# Reshaping a nanobody's interface with phosphohistidine phosphatase

The target was phosphohistidine phosphatase from Gammaproteobacteria.

Target sequence: MKNLTLIRHAEAQPQQFFESDRDRGLTQRGLYQIEVIASQLKEKKCLPDYLLCSPAERTLQTAQLICKRLKINPKLINLNPILYSGDTEDIIKLISSLNLSLHTFIIGHNPTLSCLAQKLCPMTQSIILPTAGVISLYFDITNWDNLLTKHGRLLFFIEPGHE

Starting nanobody, numbered sequentially along its chain: QVQLQESGGGLVQAGGSLRLSCTASGRTDSINNMGWFRQAPGKEREFVATVSVNFPRTDYADSVKGRFTISRDNAKNTVYLQMNSLKPEDTAVYYCAALVSRWDDSGGGQLYWGQGTQVTVSS

Predicted starting complex, target first:
């Protein structure tokens, strides 16, 4: 059995004139959103054994703060540029290579994360991840390279700011 | 870099037991998971067992569940595979594997492999 948890980065500052998109950091509201979702992840005992993160500043800050709250060594964050610039097919190939992992977190961006959830799990077709939104999926598979052979099941969806 | 060294393979009669060991060296503080795969002649490499480092969880392929036990010695950076009630179909080269994190943005997670150790189960 395999678990996949998709997390959209928290609210980020608007892009400044002199700043690349990749360098945008989180807002104060974004920091609060992370506190909310990290508390709920801890309550649900939703813990990764492998964490993939886009290298953008906003996703990295989101991942680091989640790790802090869940008491995960942040050195275990695995940065991958595919999560910043790739499509759903690229991300599926990446996940399929992680056969030792039992529960993978992915911290990334819309629309790609919402599209990925919708492709893997029909029950998520009406869900567009808000900032710091969390979709957690369960797959009745033993290997990640079988990811597309069965639809995932939605375990929960977290929206910060309403909890 | 992570290097993996297996030991403990050999020849055993059906119904017997073996214990495999795999010791990790190098950048072991970045290891997320350790585990075992096997490859029989003419077959694809297949998953056998895994153990998570951060939140110790184990899982097994259905074909070995109840017969094999994976364990980890954190102080020695070593994982063990206790293989009981061995069958001829367990005959394979067994590979230790480690899934590591990379902090830099050069690529995704890195899966490192040992050289493999032969397990032969005779009738």
């Amino acid at each position: 059995m395999k678990n996949l948890t998709l997390i959209r980065h928290a609210e980020a500052q608007p892009q400044q004139f002199f700043e690349s998109d990749r360098d945008r950091g989180l807002t104060q509201r974004g920091l609060y959103q992370i506190e909310v979702i990290a508390s709920q992840l801890k309550e649900k005992k939703c813990l990764p054994d492998y964490l993939l993160c886009s290298p953008a500043e906003r996703t990295l800050q989101t991942a680091q703060l989640i790790c802090k709250r869940l008491k995960i060594n942040p050195k275990l964050i695995n940065l991958n540029p595919i999560l910043y610039s790739g499509d759903t097919e690229d991300i599926i190939k990446l996940i399929s290579s992680l056969n030792l992992s039992l529960h993978t977190f992915i911290i990334g961006h819309n629309p790609t994360l919402s599209c990925l959830a919708q492709k893997l799990c029909p029950m998520t077709q009406s869900i567009i991840l808000p900032t710091a939104g969390v979709i957690s999926l369960y797959f009745d598979i033993t290997n990640w390279d079988n990811l597309l052979t069965k639809h995932g099941r939605l375990l929960f969806f977290i929206e910060p700011g309403h909890e | 870099q992570v290097q993996l060294q297996e030991s403990g393979g050999g020849l055993v009669q059906a119904g017997g037991s073996l214990r495999l060991s795999c010791t990790a060296s190098g950048r072991t503080d970045s290891i997320n998971n350790m585990g075992w795969f096997r490859q029989a002649p003419g077959k694809e490499r297949e998953f056998v067992a895994t153990v998570s480092v951060n939140f110790p969880r184990t899982d097994y392929a259905d074909s070995v569940k109840g017969r094999f036990t994976i364990s980890r010695d954190n102080a020695k950076n070593t994982v063990y595979l206790q293989m009981n009630s061995l069958k001829p179909e367990d005959t394979a080269v067994y590979y230790c594997a480690a899934l590591v994190s990379r902090w830099d943005d050069s690529g995704g997670g890195q899966l490192y492999w040992g050289q493999g150790t032969q397990v032969t189960v005779s009738s």

All structures and binding changes here were computed predictions, not measurements.

## Mutant 1: Gly35→Asp

The binder's Gly35, in CDR1, grazed target Leu100. The short version for Gly35→Asp: weaker predicted binding than the starting design, which stayed the current lead. No reliable binding arrangement emerged, perhaps because a charged side chain was hard to accommodate beside a nonpolar leucine.

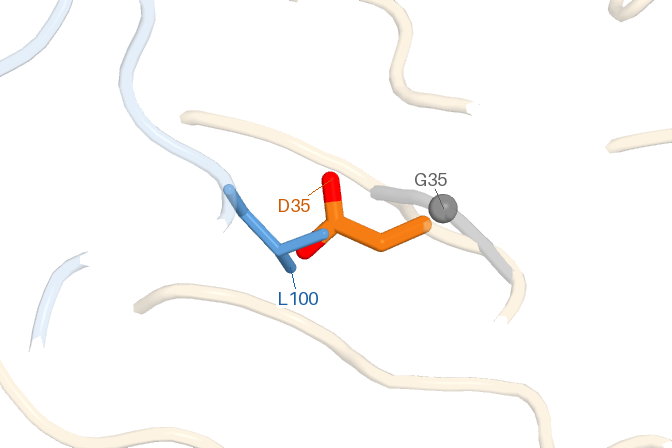
Gly35→Asp near target Leu100, overlaid on the earlier pose, with the old residue gray, the new one orange and the target blue. Throughout, dashed lines are the polar contacts of just the one model drawn; the text follows the consensus of the predictions, so the two can differ.

## Mutant 2: Phe55→Tyr

Phe55, in CDR2, rested against target Leu47 and Ile72. The tyrosine variant was predicted to bind worse than the current lead. Its placement on the target was uncertain, so the contacts could not explain the cost of one added hydroxyl.

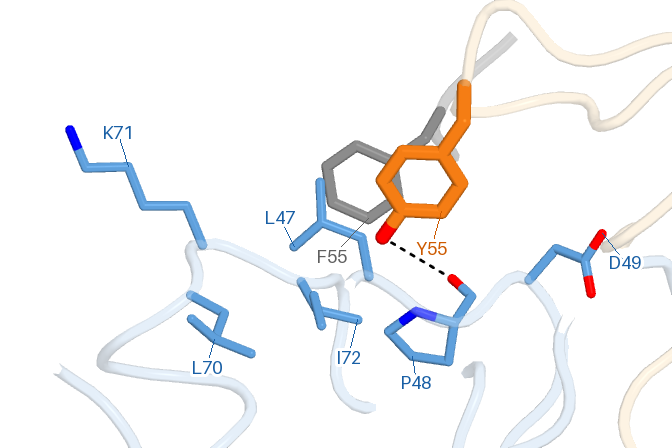
Phe55→Tyr with target Leu47, Pro48, Asp49 and Ile72.

## Mutant 3: Asn32→Tyr, Thr50→Ile, Ser52→Arg, Ser101→Phe

The binder's Asn32 (CDR1), Thr50 (CDR2) and Ser101 (CDR3) hydrogen-bonded to the target backbone at Asp49, Leu100 and Leu76, respectively. Its Ser52 (CDR2) lay against target Asp49.

Carrying these changes, the binder fell behind the current lead in predicted binding. It found no convincing position. Replacing small polar residues with bulky ones may have cost hydrogen bonds and crowded the interface.

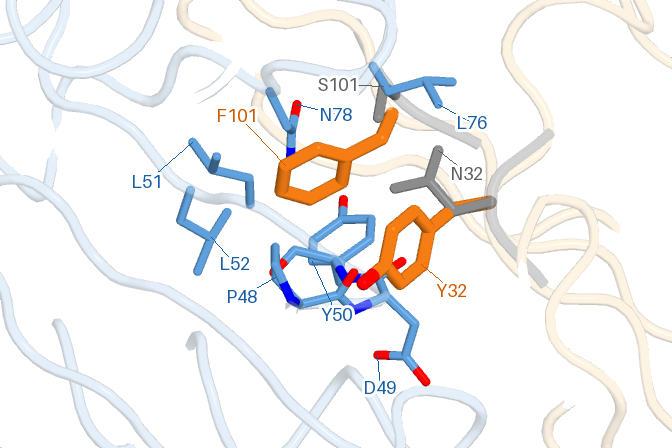
Ser101→Phe and Asn32→Tyr on the earlier pose, near target Asp49, Tyr50 and Leu76.

## Mutant 4: Gly35→Ile, Thr50→Met, Asn54→Tyr, Trp103→His

Binder Gly35 and Thr50 both reached target Leu100. CDR2's Asn54 touched target Leu76, and CDR3's Trp103 sat against target Leu60, Pro74 and Ile77.

The prediction in brief: worse binding than the current lead. With three residues enlarged, one ring shrunk and no trustworthy complex, no single change could be blamed.

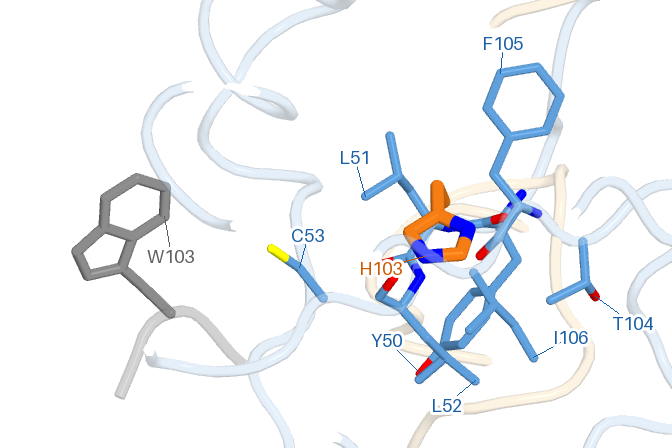
Trp103→His on the earlier pose, with target Tyr50, Leu52 and Phe105.

## Mutant 5: Phe55→Ala, Ala97→Asn, Val100→Thr, Arg102→Lys

Binder Phe55 covered target Leu47 and Ile72. In CDR3, Ala97 brushed target Leu100, Val100 brushed target Tyr50, and Arg102's backbone hydrogen-bonded to target Asn78 and Leu79.

This variant was expected to bind less well than the current lead. It could not be placed reliably, possibly because it had lost nonpolar surface at several points.

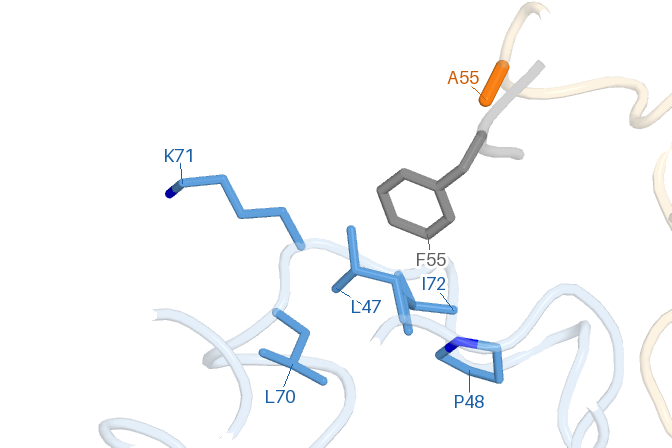
Phe55→Ala on the earlier pose, near target Leu47 and Ile72.

## Mutant 6: Thr50→Ser, Phe55→Gly, Arg102→Ser, Asp104→Glu

Binder Thr50 contacted target Leu100 and Leu102, while Phe55 met target Leu47 and Ile72. In CDR3, Arg102 held target Asn78 and Leu79, and Asp104 skimmed that same leucine.

With these changes, predicted binding was about level with the current lead, which was kept. The binder sat differently, however: Ser50 touched target Phe17, Glu104 touched target Pro111, and Gly55 and Ser102 made no lasting contact. The tie therefore said little about what the original site tolerated.

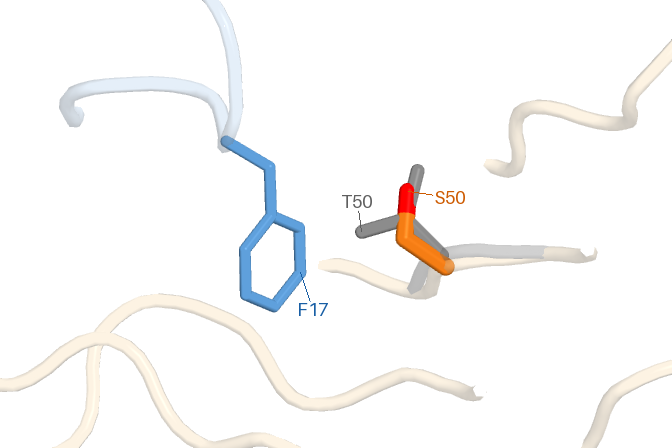
Thr50→Ser beside target Phe17, with the old binder overlaid on the new pose.

## Mutant 7: Phe55→Tyr, Asp104→Met

Binder Phe55 leaned on target Leu47 and Ile72, while Asp104 only just reached target Leu79. The short version for this pair: worse modelled binding than the current lead. No dependable arrangement appeared. The tyrosine alone had already been unfavorable, and methionine did not rescue it.

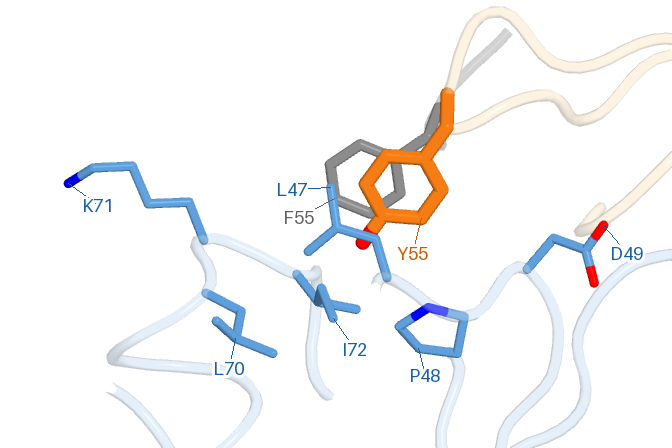
Phe55→Tyr with target Leu47, Leu70, Lys71 and Ile72.

## Mutant 8: Leu99→Trp

Leu99, in CDR3, nestled against target Tyr50 and Leu100. The tryptophan variant was predicted to bind worse than the current lead. Its position was unresolved, but the double ring may have been too large for a space that leucine fitted.

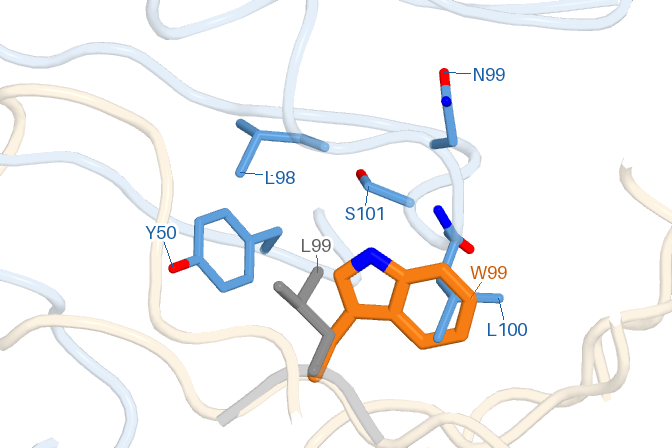
Leu99→Trp on the earlier pose, near target Tyr50 and Leu100.

## Mutant 9: Asn32→Ser, Trp103→Tyr, Asp104→Leu, Gly107→Ser

Binder Asn32 contacted target Asp49, Tyr50 and Leu76. In CDR3, Trp103 covered target Leu60, Pro74 and Ile77, Asp104 grazed target Leu79, and Gly107 grazed target Leu79 through Pro81.

Carrying all four changes, the binder improved in predicted binding and became the current lead. Ser32 touched target Tyr50, Tyr103 settled against target Leu79, Leu104 made only glancing contacts, and Ser107 made no steady ones. Binder Ser52 gained a hydrogen bond to target Asp49, while binder Asp105 lost its salt bridge to target Arg22. CDR3 may have seated more comfortably, though no individual change could take the credit.

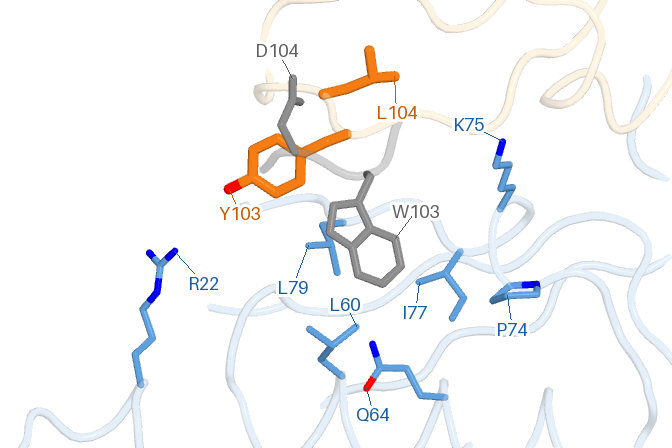
Trp103→Tyr and Asp104→Leu with target Arg22, Leu60, Ile77 and Leu79.

## Mutant 10: Asn33→Pro, Phe55→Tyr, Arg57→Ser, Ser101→Ala

CDR1's Asn33 hydrogen-bonded to target Asp49 and the backbone of target Leu100. Binder Phe55 now lay along target Leu47, Pro48 and Asp49. CDR2's Arg57 and CDR3's Ser101 hydrogen-bonded to target Asn3 and Asn78, respectively.

The prediction in brief: weaker binding than the current lead. Pro33 and Ala101 still touched the target, but without those hydrogen bonds. Tyr55 lost steady contact, and Ser57 merely brushed target Leu102. Binder Ser52 and Asp59 also lost hydrogen bonds, although Ser32 gained one. The thinner polar network was a plausible cause.

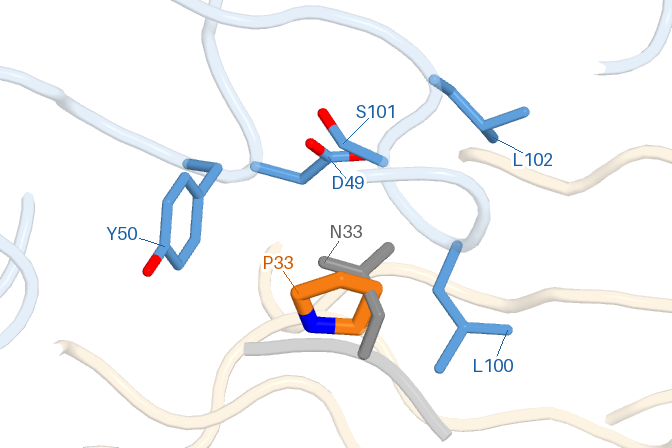
Asn33→Pro with target Asp49, Leu100 and Ser101.

## Mutant 11: Asp59→Val

Asp59, in CDR2, hydrogen-bonded to the backbone of target Met1 and rested on target Leu102. The valine variant was predicted to bind far worse than the current lead. No credible complex formed. Valine's side chain cannot hydrogen-bond, suggesting that polarity mattered here despite the neighboring leucine.

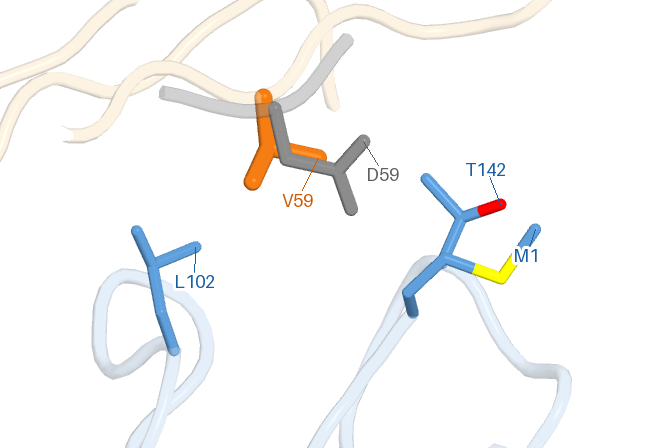
Asp59→Val with target Met1, Leu102 and Thr142.

## Mutant 12: Leu111→Ile

Leu111, in CDR3, pressed against target Leu100. Carrying isoleucine, the binder was essentially unchanged in predicted binding, and the current lead stayed. Ile111 only skimmed target Ser97 and Leu100, so a looser fit seemed tolerable with a similarly nonpolar residue.

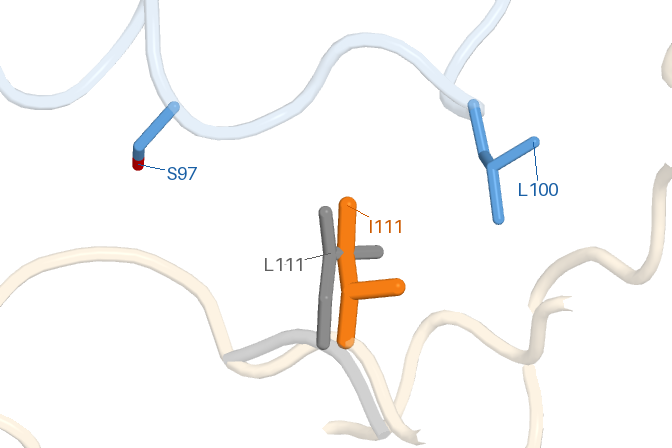
Leu111→Ile with target Ser97 and Leu100.

## Mutant 13: Phe55→Tyr

In the current lead, Phe55 lay across target Leu47, Pro48 and Asp49. The short version for tyrosine this time: no real predicted change, so phenylalanine stayed. Tyr55 kept those contacts and added a hydrogen bond to target Pro48's backbone, perhaps offset by the cost of stripping water from its hydroxyl. The same change had hurt the starting design, so its effect appeared to depend on context.

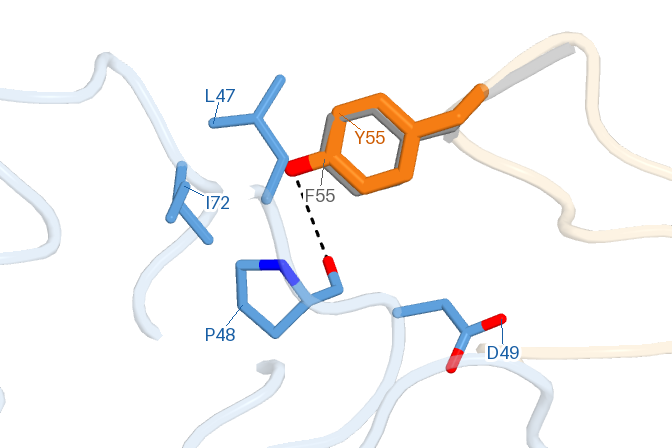
Phe55→Tyr with target Leu47, Pro48 and Asp49.

## Mutant 14: Gly108→Pro

Gly108, in CDR3, had no lasting contact with the target. The proline variant was predicted to bind far better and became the current lead.

Pro108 tucked against target Tyr50, Leu52 and Leu94, and binder Leu111 gained contact with target Asn99. Proline probably helped in two ways: its ring covered a hydrophobic patch, and its restricted backbone steadied a loop that glycine had left flexible.

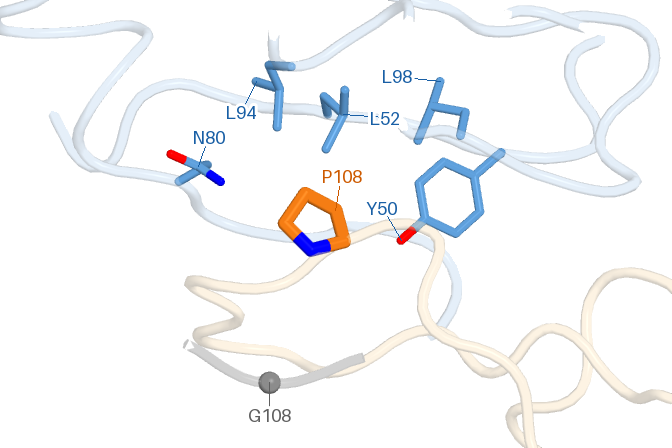
Gly108→Pro with target Tyr50, Leu52 and Leu94, the old binder overlaid on the new pose.

## Mutant 15: Phe55→Tyr, Leu111→Gln

Binder Phe55 touched target Leu47 through Asp49, and Leu111 touched target Asn99 and Leu100. Carrying both changes, the binder fell far below the current lead in predicted binding.

Tyr55 again bonded to target Pro48's backbone, while Gln111 retained only target Leu100. Binder Asp29 lost contacts with target Asn73 and Lys75, and framework Phe47 lost target Leu100. A polar glutamine may have disturbed the packing around that leucine, but the context-sensitive tyrosine could also have contributed.

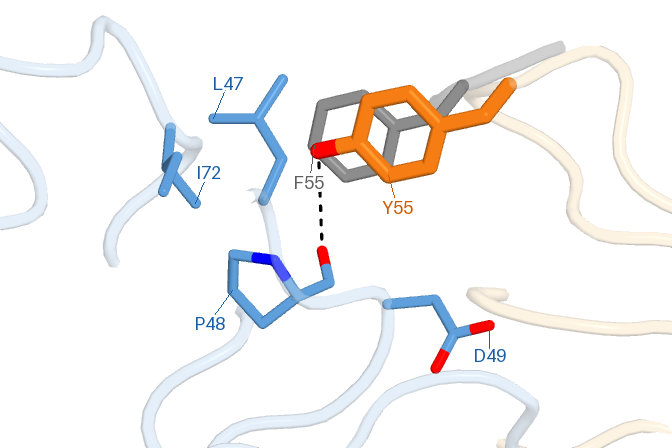
Phe55→Tyr beside target Leu47, Pro48, Asp49 and Ile72.

## Mutant 16: Ser52→Thr

Binder Ser52 touched and hydrogen-bonded to target Asp49. The prediction in brief: about the same binding, leaving the current lead in place. Thr52 kept the contact but not the bond. Binder Thr50 also lost its bond to target Leu100, while binder Asp105 gained one to target Tyr50, possibly compensating.

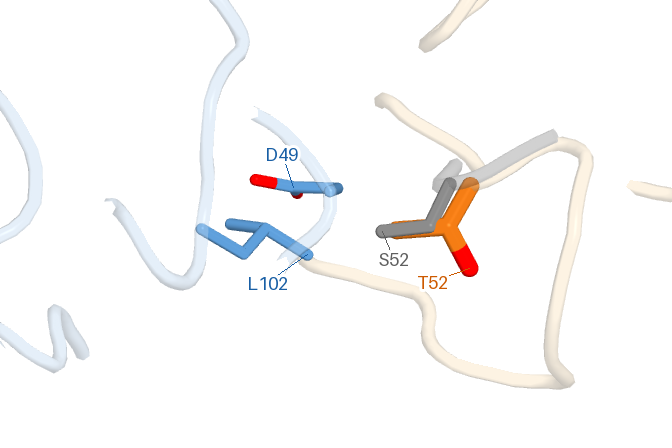
Ser52→Thr with target Asp49 and Leu102.

## Mutant 17: Phe55→Ser, Pro108→Asp

Binder Phe55 covered target Leu47 through Asp49, and Pro108 covered target Tyr50, Leu52 and Leu94. This variant was expected to bind far worse than the current lead.

Neither new residue held a steady contact. Other interactions shifted, with binder Tyr103 reaching target Gln64 and Ile77, but these apparently could not make up for trading two nonpolar rings for small polar groups.

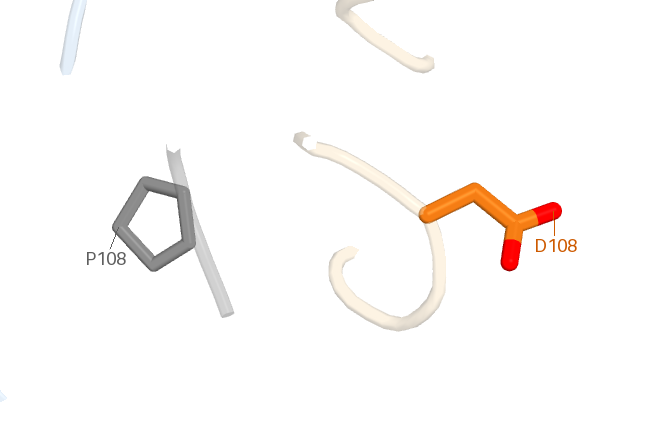
Pro108→Asp, with the old binder overlaid on the new pose and no target residue near enough to draw.

## Mutant 18: Asn54→Met, Leu104→His

CDR2's Asn54 lightly touched target Leu76, and CDR3's Leu104 rested on target Leu79. Carrying this pair, the binder improved in predicted binding and became the current lead.

Met54 lay against target Ile72 and Leu76, while His104 made no stable contact. Binder Ser101 gained contact with target Tyr50 and lost its hydrogen bond to target Asn78, which gained one from binder Asp105's backbone. Flexible, nonpolar methionine plausibly suited its two hydrophobic neighbors, though neither change was tested alone.

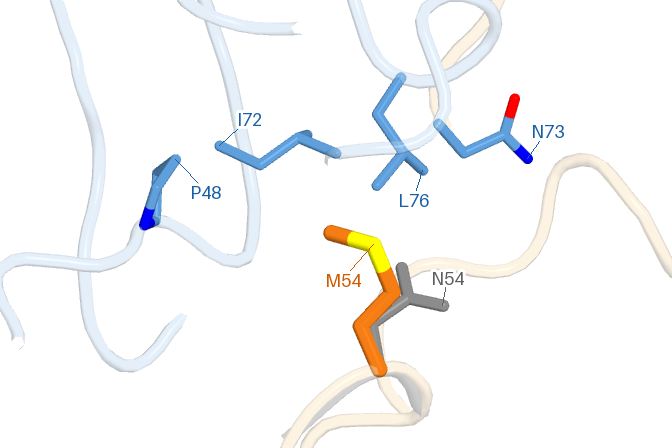
Asn54→Met with target Pro48, Ile72, Asn73 and Leu76.

## The resulting design

Mutant 18 was the overall best, with a confidently modelled interface and far better predicted binding than the start. It carried Asn32→Ser, Asn54→Met, Trp103→Tyr, Asp104→His, Gly107→Ser and Gly108→Pro.

Final sequence: QVQLQESGGGLVQAGGSLRLSCTASGRTDSISNMGWFRQAPGKEREFVATVSVMFPRTDYADSVKGRFTISRDNAKNTVYLQMNSLKPEDTAVYYCAALVSRYHDSSPGQLYWGQGTQVTVSS

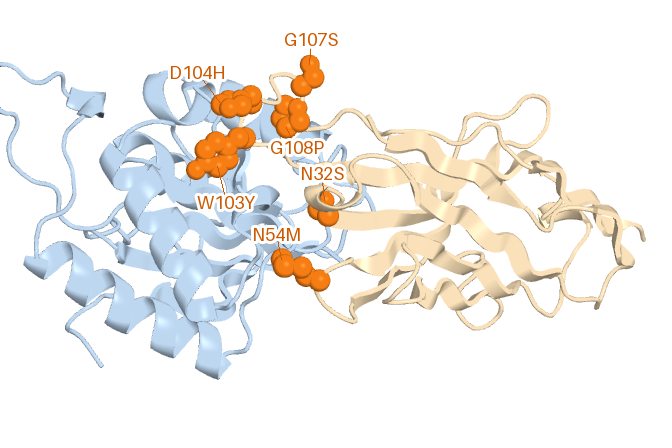
The final complex, with the target pale blue, the binder pale orange and side chains that differ from the start as orange spheres.

## What this target wants from a binder

The predictions favored well-fitted nonpolar side chains over the target's hydrophobic patches. The clearest case was proline at binder position 108, against target Tyr50 and Leu94. In the final model, binder Phe37, Phe47, Leu99 and Leu111 surrounded target Leu100. Binder Met54 covered target Ile72 and Leu76, Phe55 covered target Leu47 and Pro48, and Tyr103 met target Leu79.

They also favored keeping polar partners between those patches: binder Asn33 and Ser52 for target Asp49, Thr50 for target Leu100's backbone, Arg57 for target Asn3, and especially Asp59 for target Met1's backbone. Binder Asp29 supplied a salt bridge to target Lys75, and the CDR3 backbone bonded to target Tyr50, Asn78 and Leu79.

In the binder, threonine at 52 and isoleucine at 111 were tolerated, while tyrosine at 55 never brought a predicted gain. The predictions argued against aspartate at 35, tryptophan at 99 and valine at 59. Less directly, the combined changes warned against enlarging several small interface residues at once or putting polar side chains in place of the nonpolar ones at 55, 108 and 111.